# A nanobody against a Microbacteriaceae helix-turn-helix protein

The surface covered by this nanobody was made of neighboring strands, an adjoining loop and the face of a helix, and it mixed hydrophobic patches with polar side chains. It belonged to a sigma factor-like helix-turn-helix DNA-binding protein from Microbacteriaceae.

Target sequence: MTYTSRAHREGNWWIVQNDQFPGAISQVRRLDLAADAQREAIAFVAEVDQDEVTVVIRAELEPALARSLEEAAALRAEAEAKEARALSLRRAIAVSLKDDGLTLRDIAVVLGVSYQRVHQLVHEGEPALAAS

Starting nanobody: QWQLVESGGGLVQAGGSLRLSCTASGFTLSDFLLGWYRQTAGNEREWVAFITRGGSTIYADSVKGRFTISRDNAKNTVYLQMNSLKPEDTAVYYCAALGSDRGRSSWGQGTPVTVSS

Predicted structure:
């Protein structure tokens, strides 16, 4: 079962409390220790095996910083999607040009990439042998 | 032998006060994170208050401003001062010592509190 816990700083400690079981509270010097400490605390309070506890730790941030973090994550996801789209287009171009009889070296010039990169694009774009 | 023993429970009228104590024998409470919990018949145990090794305190919303947790490491005891008691505070109250490298987590035996209207 997946549990969510929130961590906030008090002095030199992180205080970590579970959302599902508020009595599962841990105190750790470093945030990277929080998940193991919370797994033990949740198992104790909820009377379940530690092996069945999965914990996600969320550090509490000032609202403006939290929004900036969310924006950064969204921008990264958008960049990854655009890179995936660009790769898909380049792969389609490489395959089409190869089918038209261009050499891989010709295709490398057209795409502005190395010969080795064109070889990868063409192999990744070929149909699966047994698919559909 | 390793024990947590609660005391101080009883019958009190709404608006009254009680002070619960929880004393450890066989181990040292200063090594542990300490909490108070309560349980009514047929329900899961509810967290009430928590105190860290450094003395920071955290309370459930239902008891904030009315209950105060404290610890006295020299007496190996944790306390729960309960003021402005309501009938819904009626429960068996348990203390707990939450895990450390000096030992695993443990529950006390419980002390009943009844708040009459």
């Amino acid at each position: 079962m997946t549990y969510t816990s929130r961590a906030h700083r008090e002095g030199n400690w992180w205080i970590v409390q579970n959302d599902q079981f508020p009595g599962a509270i841990s105190q750790v010097r470093r945030l990277d220790l929080a998940a193991d400490a919370q797994r033990e605390a949740i198992a104790f309070v909820a009377e379940v095996d530690q092996d069945e506890v999965t914990v996600v730790i969320r550090a509490e941030l000032e609202p403006a910083l939290a929004r900036s973090l969310e924006e950064a994550a969204a921008l990264r996801a958008e960049a990854e999607a655009k890179e995936a789209r660009a790769l898909s287009l380049r792969r389609a171009i490489a395959v089409s040009l190869k089918d038209d009889g261009l050499t891989l070296r010709d295709i490398a010039v057209v795409l502005g990439v190395s010969y080795q990169r064109v070889h990868q694009l063409v192999h990744e774009g070929e149909p699966a042998l047994a698919a559909s | 032998q390793w024990q947590l023993v609660e005391s101080g429970g009883g019958l009190v009228q709404a608006g009254g006060s009680l002070r619960l104590s929880c004393t450890a024998s066989g181990f040292t409470l200063s090594d542990f994170l300490l909490g108070w919990y309560r349980q009514t018949a047929g329900n899961e145990r509810e967290w009430v208050a928590f105190i860290t090794r450094g003395g920071s305190t955290i309370y459930a919303d239902s008891v904030k401003g009315r209950f105060t947790i404290s610890r006295d490491n020299a007496k190996n005891t944790v306390y729960l001062q309960m003021n402005s008691l309501k009938p819904e505070d009626t429960a068996v109250y348990y203390c707990a010592a939450l895990g450390s490298d000096r030992g695993r987590s443990s529950w006390g035996q419980g002390t009943p509190v009844t708040v009459s209207s």

Every structure and effect on binding described here came from computation, not experiment. Residues are numbered sequentially along each chain, without an antibody scheme. All substitutions were in the binder, and each design was built on the best one so far, called the baseline.

## The strands and the helix face

The first design combined Arg53→Phe in CDR2 with Ser106→Gln in CDR3. Arg53 had hydrogen-bonded through its backbone to target Gln27, while Ser106 grazed target Phe44. Should both be made, the prediction ran, recognition would improve, and this became the baseline. Phe53 kept the bond and added packing against target Trp13 and Gln27, a plausible source of the gain, although neither substitution was tested alone.

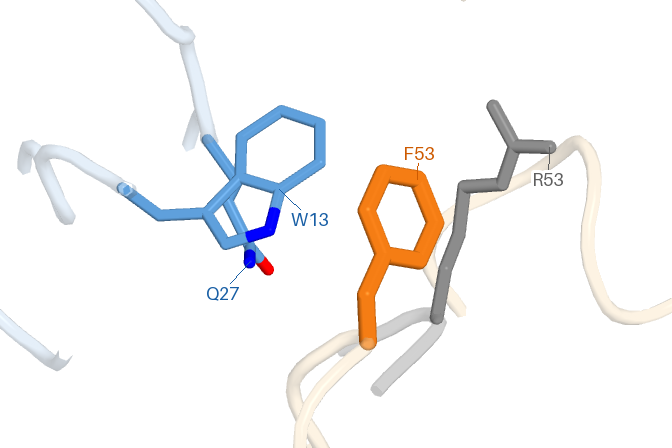
Arg53→Phe beside target Trp13 and Gln27, with the old side chain gray, the new one orange and target residues blue. Only one of the repeated predictions is pictured each time, with dashes for its possible hydrogen bonds; the text counts only contacts that most of the models share.

Leu33→Asp in CDR1 came with Leu98→Phe and Ser105→Ala in CDR3. Leu33 had rested on target Ser26 and Gln27, Leu98 on target Ile25 and Phe44, and Ser105 on that same ring. After these substitutions, the binder likely bound far more loosely. Phe98 and Ala105 still met the helix, but Asp33 scarcely reached target Gln27, and Phe53 lost its hold on that residue. A charge may have been poorly tolerated against the strand.

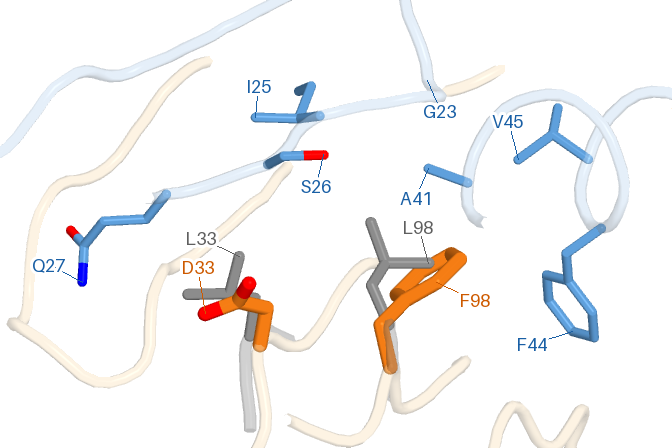
Leu98→Phe and Leu33→Asp with target Ile25, Gln27, Phe44 and Val45.

Leu33→His and Leu98→Asn replaced the same two leucines on the strand and helix. Basically, the pair pushed predicted binding downward. His33 packed only against target Gln27, and Asn98 made just glancing contacts, suggesting that polar side chains filled this space less well.

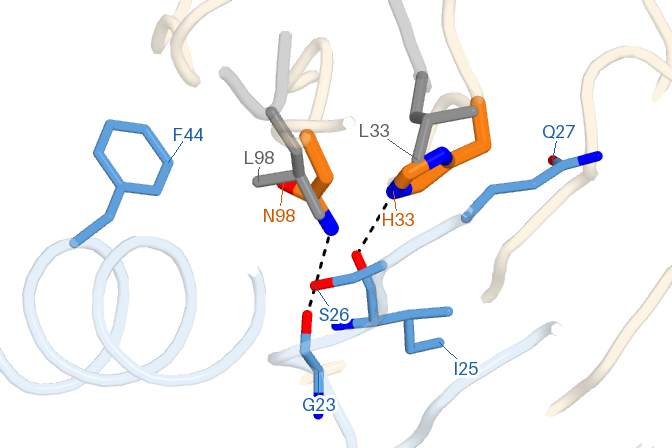
Leu98→Asn and Leu33→His with target Ile25, Ser26, Gln27 and Phe44.

Ser100→Gly altered a CDR3 residue with no steady target contact. The modeled complex suggested that binding was essentially unchanged, so the baseline stayed. Gly100 merely brushed target Glu40, apparently neither adding nor removing much.

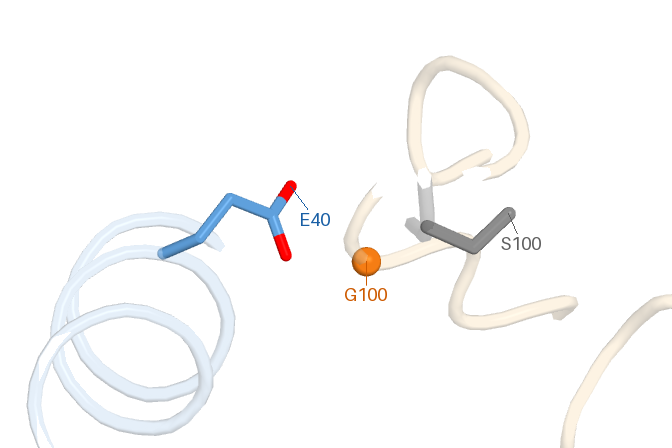
Ser100→Gly near target Glu40.

## CDR2 on the strands, CDR3 on the helix

Thr52→Gln and Ala96→Val enlarged two residues, the first packed against target Ile15 and the second just reaching target Phe44. In this model, the pair appeared to leave the binder much worse at binding. No reliable pose emerged, so crowding was only a guess at the cause.

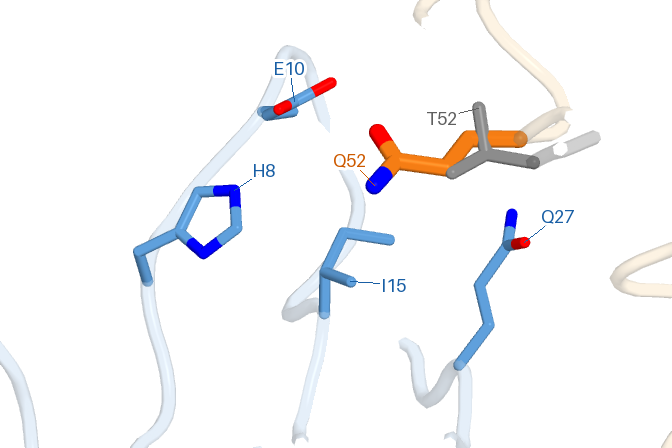
Thr52→Gln with target His8, Glu10, Ile15 and Gln27.

Ile58→Ser accompanied Ser105→Gln. Ile58 had skimmed target Ile15 and Gln17, and Ser105 had lain against target Phe44. Should both be made, recognition was predicted to deteriorate sharply. The pose shifted, Ser58 had no steady partner, and neither Gln105 nor Leu98 packed against target Phe44. Loosening the grip on that ring probably contributed.

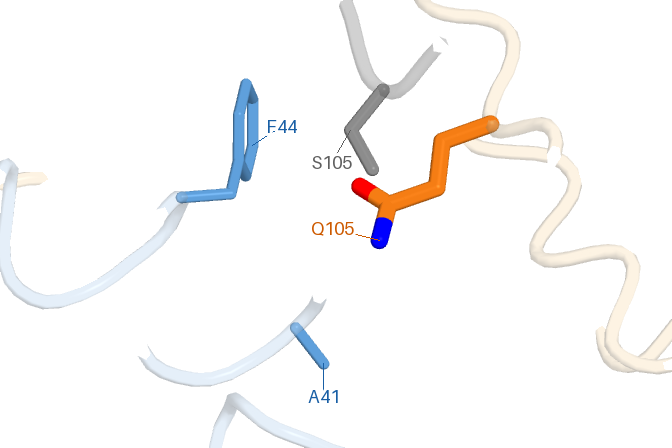
Ser105→Gln beside target Ala41 and Phe44.

Phe53→Met, Ser56→Met and Leu98→Ile came next. On the target, Phe53 had engaged Trp13 and Gln27, Ser56 had hydrogen-bonded to Glu10, and Leu98 had bridged Ile25 and Phe44. After the substitutions, the binder was expected to bind more loosely. Met53 lost the tryptophan, Met56 traded its hydrogen bond for packing, and Ile98 only grazed its partners. Any of these losses could have mattered.

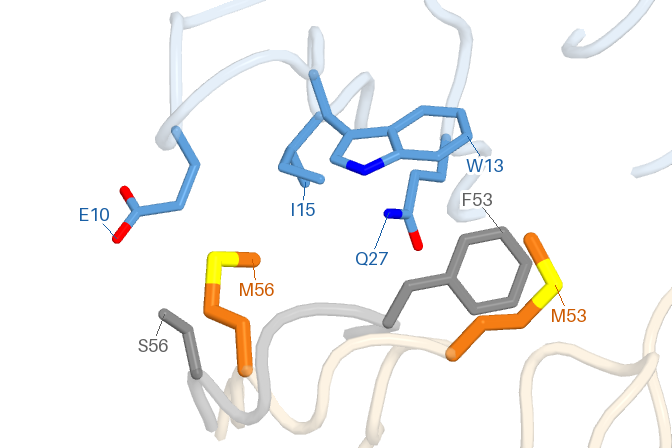
Phe53→Met and Ser56→Met with target Glu10, Trp13, Ile15 and Gln27.

Phe53→Leu, Leu98→Asn and Ser105→Leu changed the residue covering target Trp13 and two that touched target Phe44. Together they pushed computed binding downward. Leu53 and Leu105 preserved those contacts, but the pose moved, and Asn98 hydrogen-bonded to the backbone of target Ile25. That bond perhaps failed to repay the lost hydrophobic packing.

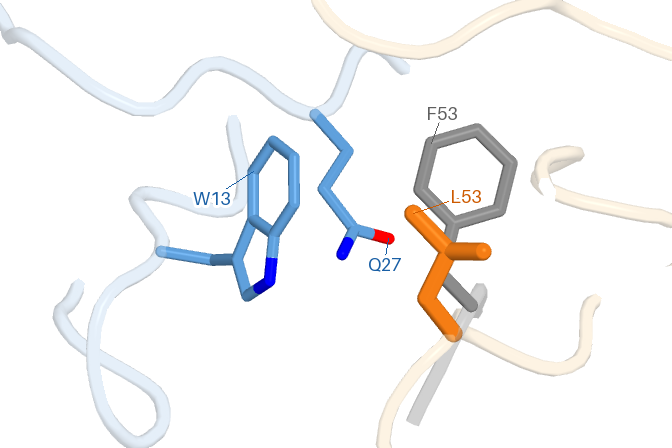
Phe53→Leu beside target Trp13 and Gln27.

Phe53→Ser, Leu98→Met and Gln106→Ser revisited the contacts with target Trp13 and Gln27, the bridge between target Ile25 and Phe44, and a light touch on the latter. The modeled complex suggested tighter binding than the baseline, and all three were carried forward. Ser53 still met the tryptophan and bonded to target Gln27 through both backbone and side chain, while binder Asp31 gained a backbone bond to the same glutamine. Met98 lay against target Phe44. The richer hydrogen bonding may have helped, though the credit could not be divided.

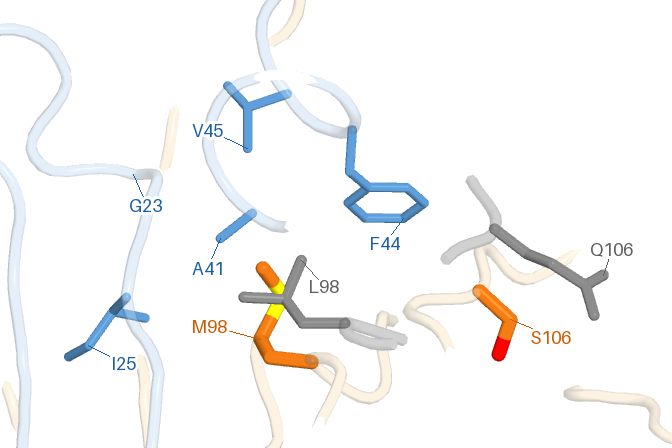
Leu98→Met and Gln106→Ser with target Ile25, Ala41, Phe44 and Val45.

## Around the target's glutamine and glutamates

Leu33→Ile, Met98→Leu and Gly99→Pro were made together. Leu33 now touched target Ile25 and Gln27, Met98 touched target Phe44, and Gly99 skimmed target Gln27 and Glu40. In this model, the binder appeared no better or worse at binding, and the baseline was retained. Ile33 spread across the strands and Pro99 formed a backbone-to-backbone bond with target Gln27, but Leu98 did not pack on the phenylalanine. Gains and losses may have canceled.

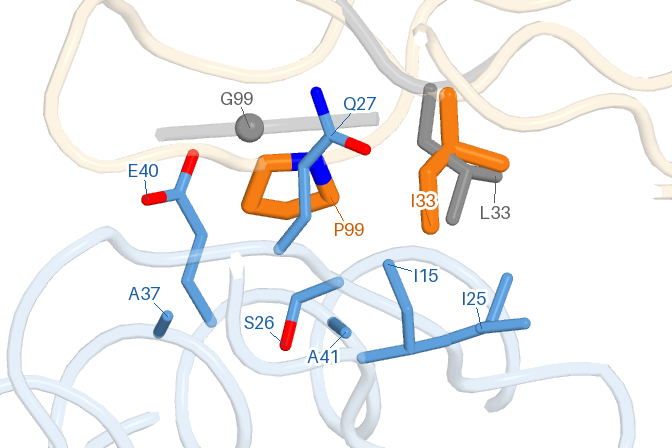
Leu33→Ile and Gly99→Pro with target Ile15, Ile25, Gln27 and Glu40.

Ser56→Lys and Ser105→Lys replaced serines that, in this baseline, hydrogen-bonded to target Glu10 and Glu40, respectively. Should both be made, recognition was expected to deteriorate. Lys56 only packed against its glutamate, and Lys105 had no steady contact. Opposite charges produced no salt bridges, perhaps because lysine was too long for sites that suited a short hydroxyl.

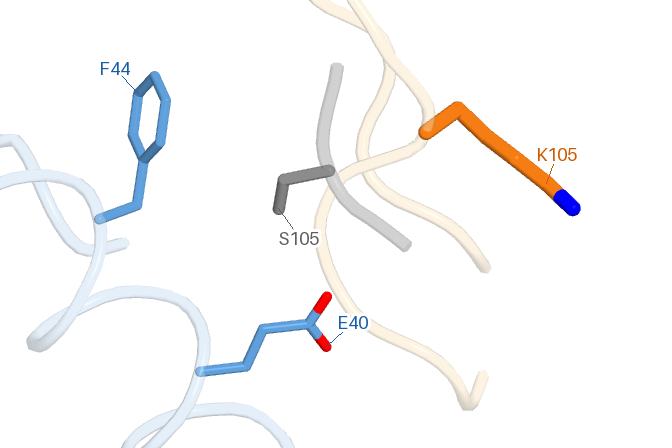
Ser105→Lys near target Glu40 and Phe44.

Ser53→Tyr changed only the serine that touched target Trp13 and bonded twice to target Gln27. After it, the modeled binder likely bound much more loosely. Tyr53 packed much as phenylalanine had, but the side-chain hydrogen bond vanished, as did backbone bonds from binder Asp31 and Ser105. An aromatic ring had been acceptable in place of arginine, yet seemed a poor exchange for serine's polar network.

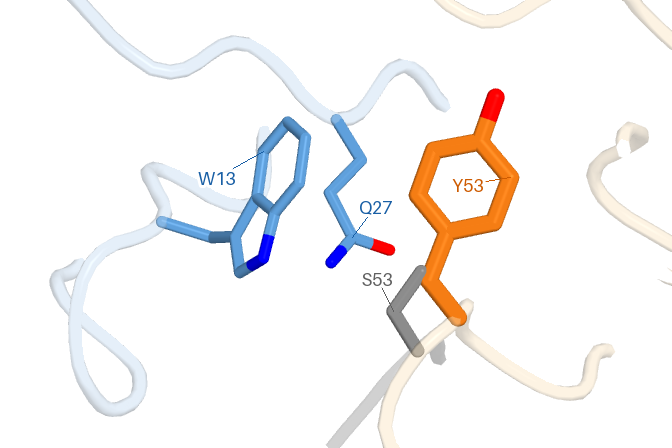
Ser53→Tyr beside target Trp13 and Gln27.

Leu33→Ile was paired with Ser105→Ile. The leucine had touched target Ile25 and Gln27, the serine target Glu40 and Phe44. Basically, the pair moved predicted binding downward. Ile33 kept both partners, whereas Ile105 kept the ring but lost two hydrogen bonds to the glutamate, making position 105 the likelier cause.

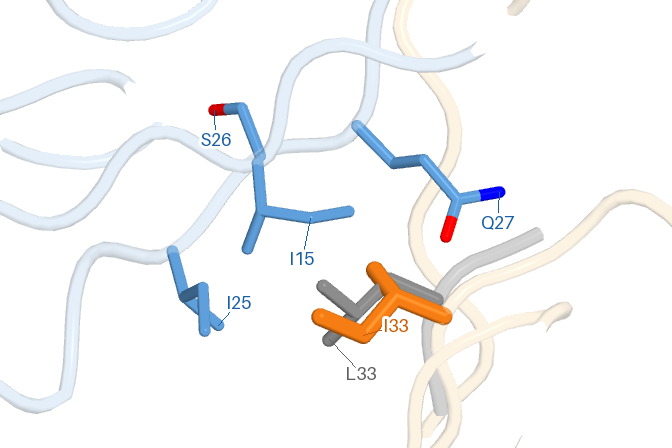
Leu33→Ile with target Ile15, Ile25, Ser26 and Gln27.

Asp31→Asn joined Ser56→Tyr. Asp31 had packed against target Trp13 and bonded to target Gln27, and Ser56 had bonded to target Glu10. The modeled complex suggested looser binding than the baseline. Asn31 made little contact, and although Tyr56 gained packing and a bond to target His8, neither it nor binder Thr52 now bonded to the glutamate. The added surface apparently did not compensate.

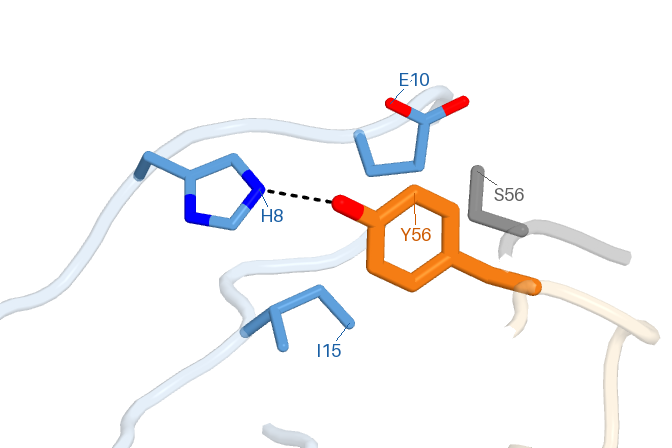
Ser56→Tyr with target His8, Glu10 and Ile15.

## CDR1 and CDR3 along the strand

Leu33→Asp was then made alone, at the contact with target Ile25 and Gln27. In this model, it appeared to leave the binder worse at binding. Asp33 hardly reached the glutamine, the pose shifted, and binder Asp31 lost its backbone bond. This supported the inference that position 33 needed hydrophobic bulk.

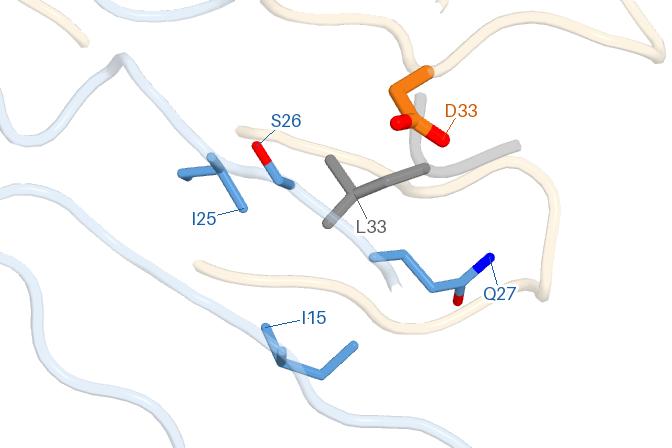
Leu33→Asp with target Ile15, Ile25, Ser26 and Gln27.

Ser100→Gly returned on the present baseline, where the serine brushed target Gln27. Should it be made here, recognition was predicted to improve, and it entered the baseline. Gly100 itself made only light contacts, but binder Asp101 now packed against target Val28 and bonded to the backbone of target Arg29. Glycine's flexibility probably let CDR3 settle closer. Its earlier neutral result suggested that the benefit depended on the surrounding sequence.

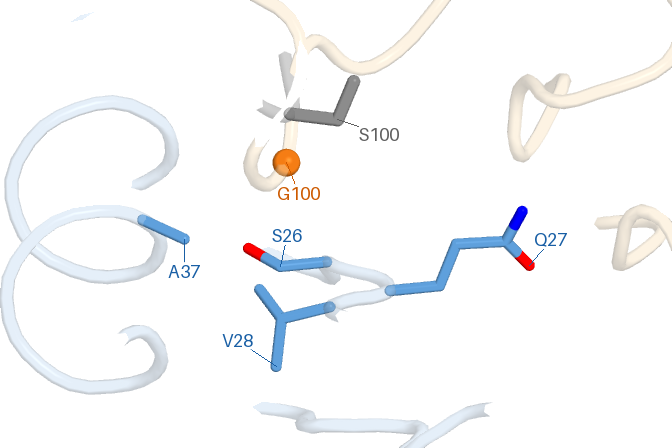
Ser100→Gly with target Ser26, Gln27, Val28 and Ala37.

Leu33→Gly came with Gly99→Ser. Leu33 had covered target Ile25 and Gln27, while Gly99 grazed target Glu40. After both, the binder was predicted to bind more loosely. Neither new residue packed firmly, and binder Asp31 lost its contacts with target Trp13 and Gln27, again consistent with the leucine supporting CDR1.

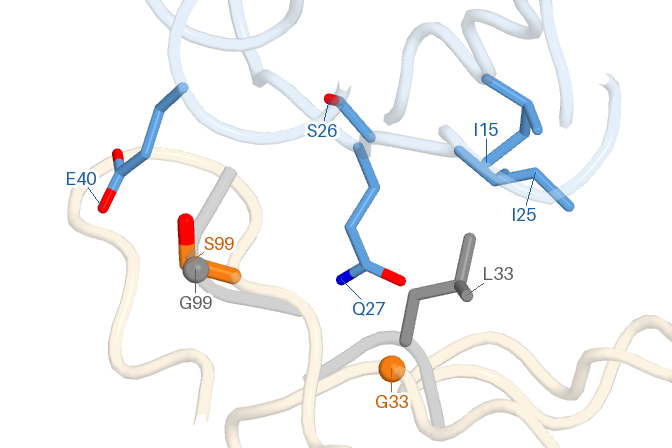
Leu33→Gly and Gly99→Ser with target Ile25, Gln27 and Glu40.

Gly100→Lys replaced the glycine that skimmed target Ser26, Gln27, Val28 and Ala37. Basically, it pushed computed binding steeply downward. Lys100 only brushed target Trp13, while binder Asp31 lost its contacts and binder Leu33 slipped off target Ile25. There was probably no room for a long, charged side chain where glycine had sat.

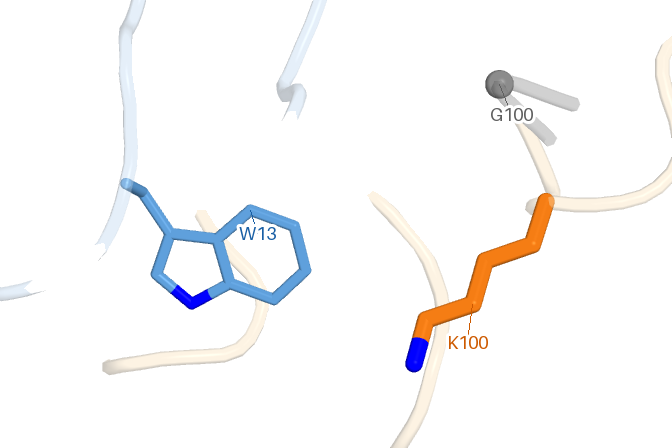
Gly100→Lys near target Trp13, with the old binder laid onto the new pose.

## The interface as a whole

The best design overall carried Arg53→Ser, Leu98→Met and Ser100→Gly relative to the start. Its predicted binding was far better than the starting nanobody's, and its interface was modeled with confidence.

Final nanobody: QWQLVESGGGLVQAGGSLRLSCTASGFTLSDFLLGWYRQTAGNEREWVAFITSGGSTIYADSVKGRFTISRDNAKNTVYLQMNSLKPEDTAVYYCAAMGGDRGRSSWGQGTPVTVSS

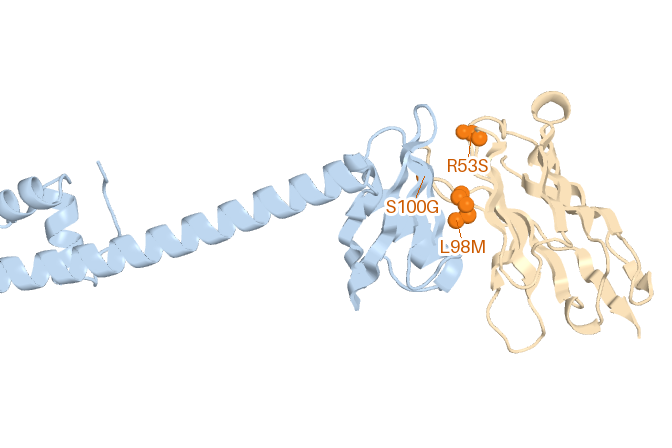
The final complex, with the target pale blue, the binder pale orange and side chains that differ from the start as orange spheres.

The predictions favored a hydrophobic center. Binder Leu33 and Phe50 covered target Ile25, while binder Ala96, Met98 and Trp107 gathered around target Phe44. Framework Tyr37 and Trp47 held the target loop at Gly23, although none of these binder aromatics was varied.

Around that center, the predictions favored short polar side chains on the binder: Thr52 and Ser56 for target Glu10, Asp31 and Ser53 for target Trp13 and Gln27, and Ser105 for target Glu40. Glycine suited position 100, beside an Asp101 that formed a salt bridge with target Arg29 in the final model.

They disfavored aspartate at binder position 33, tyrosine at 53 and lysine at 100, each tested alone. Less certainly, because the substitutions came in groups, they also disfavored histidine or glycine at 33, asparagine at 98, and larger side chains at 52, 56 and 105.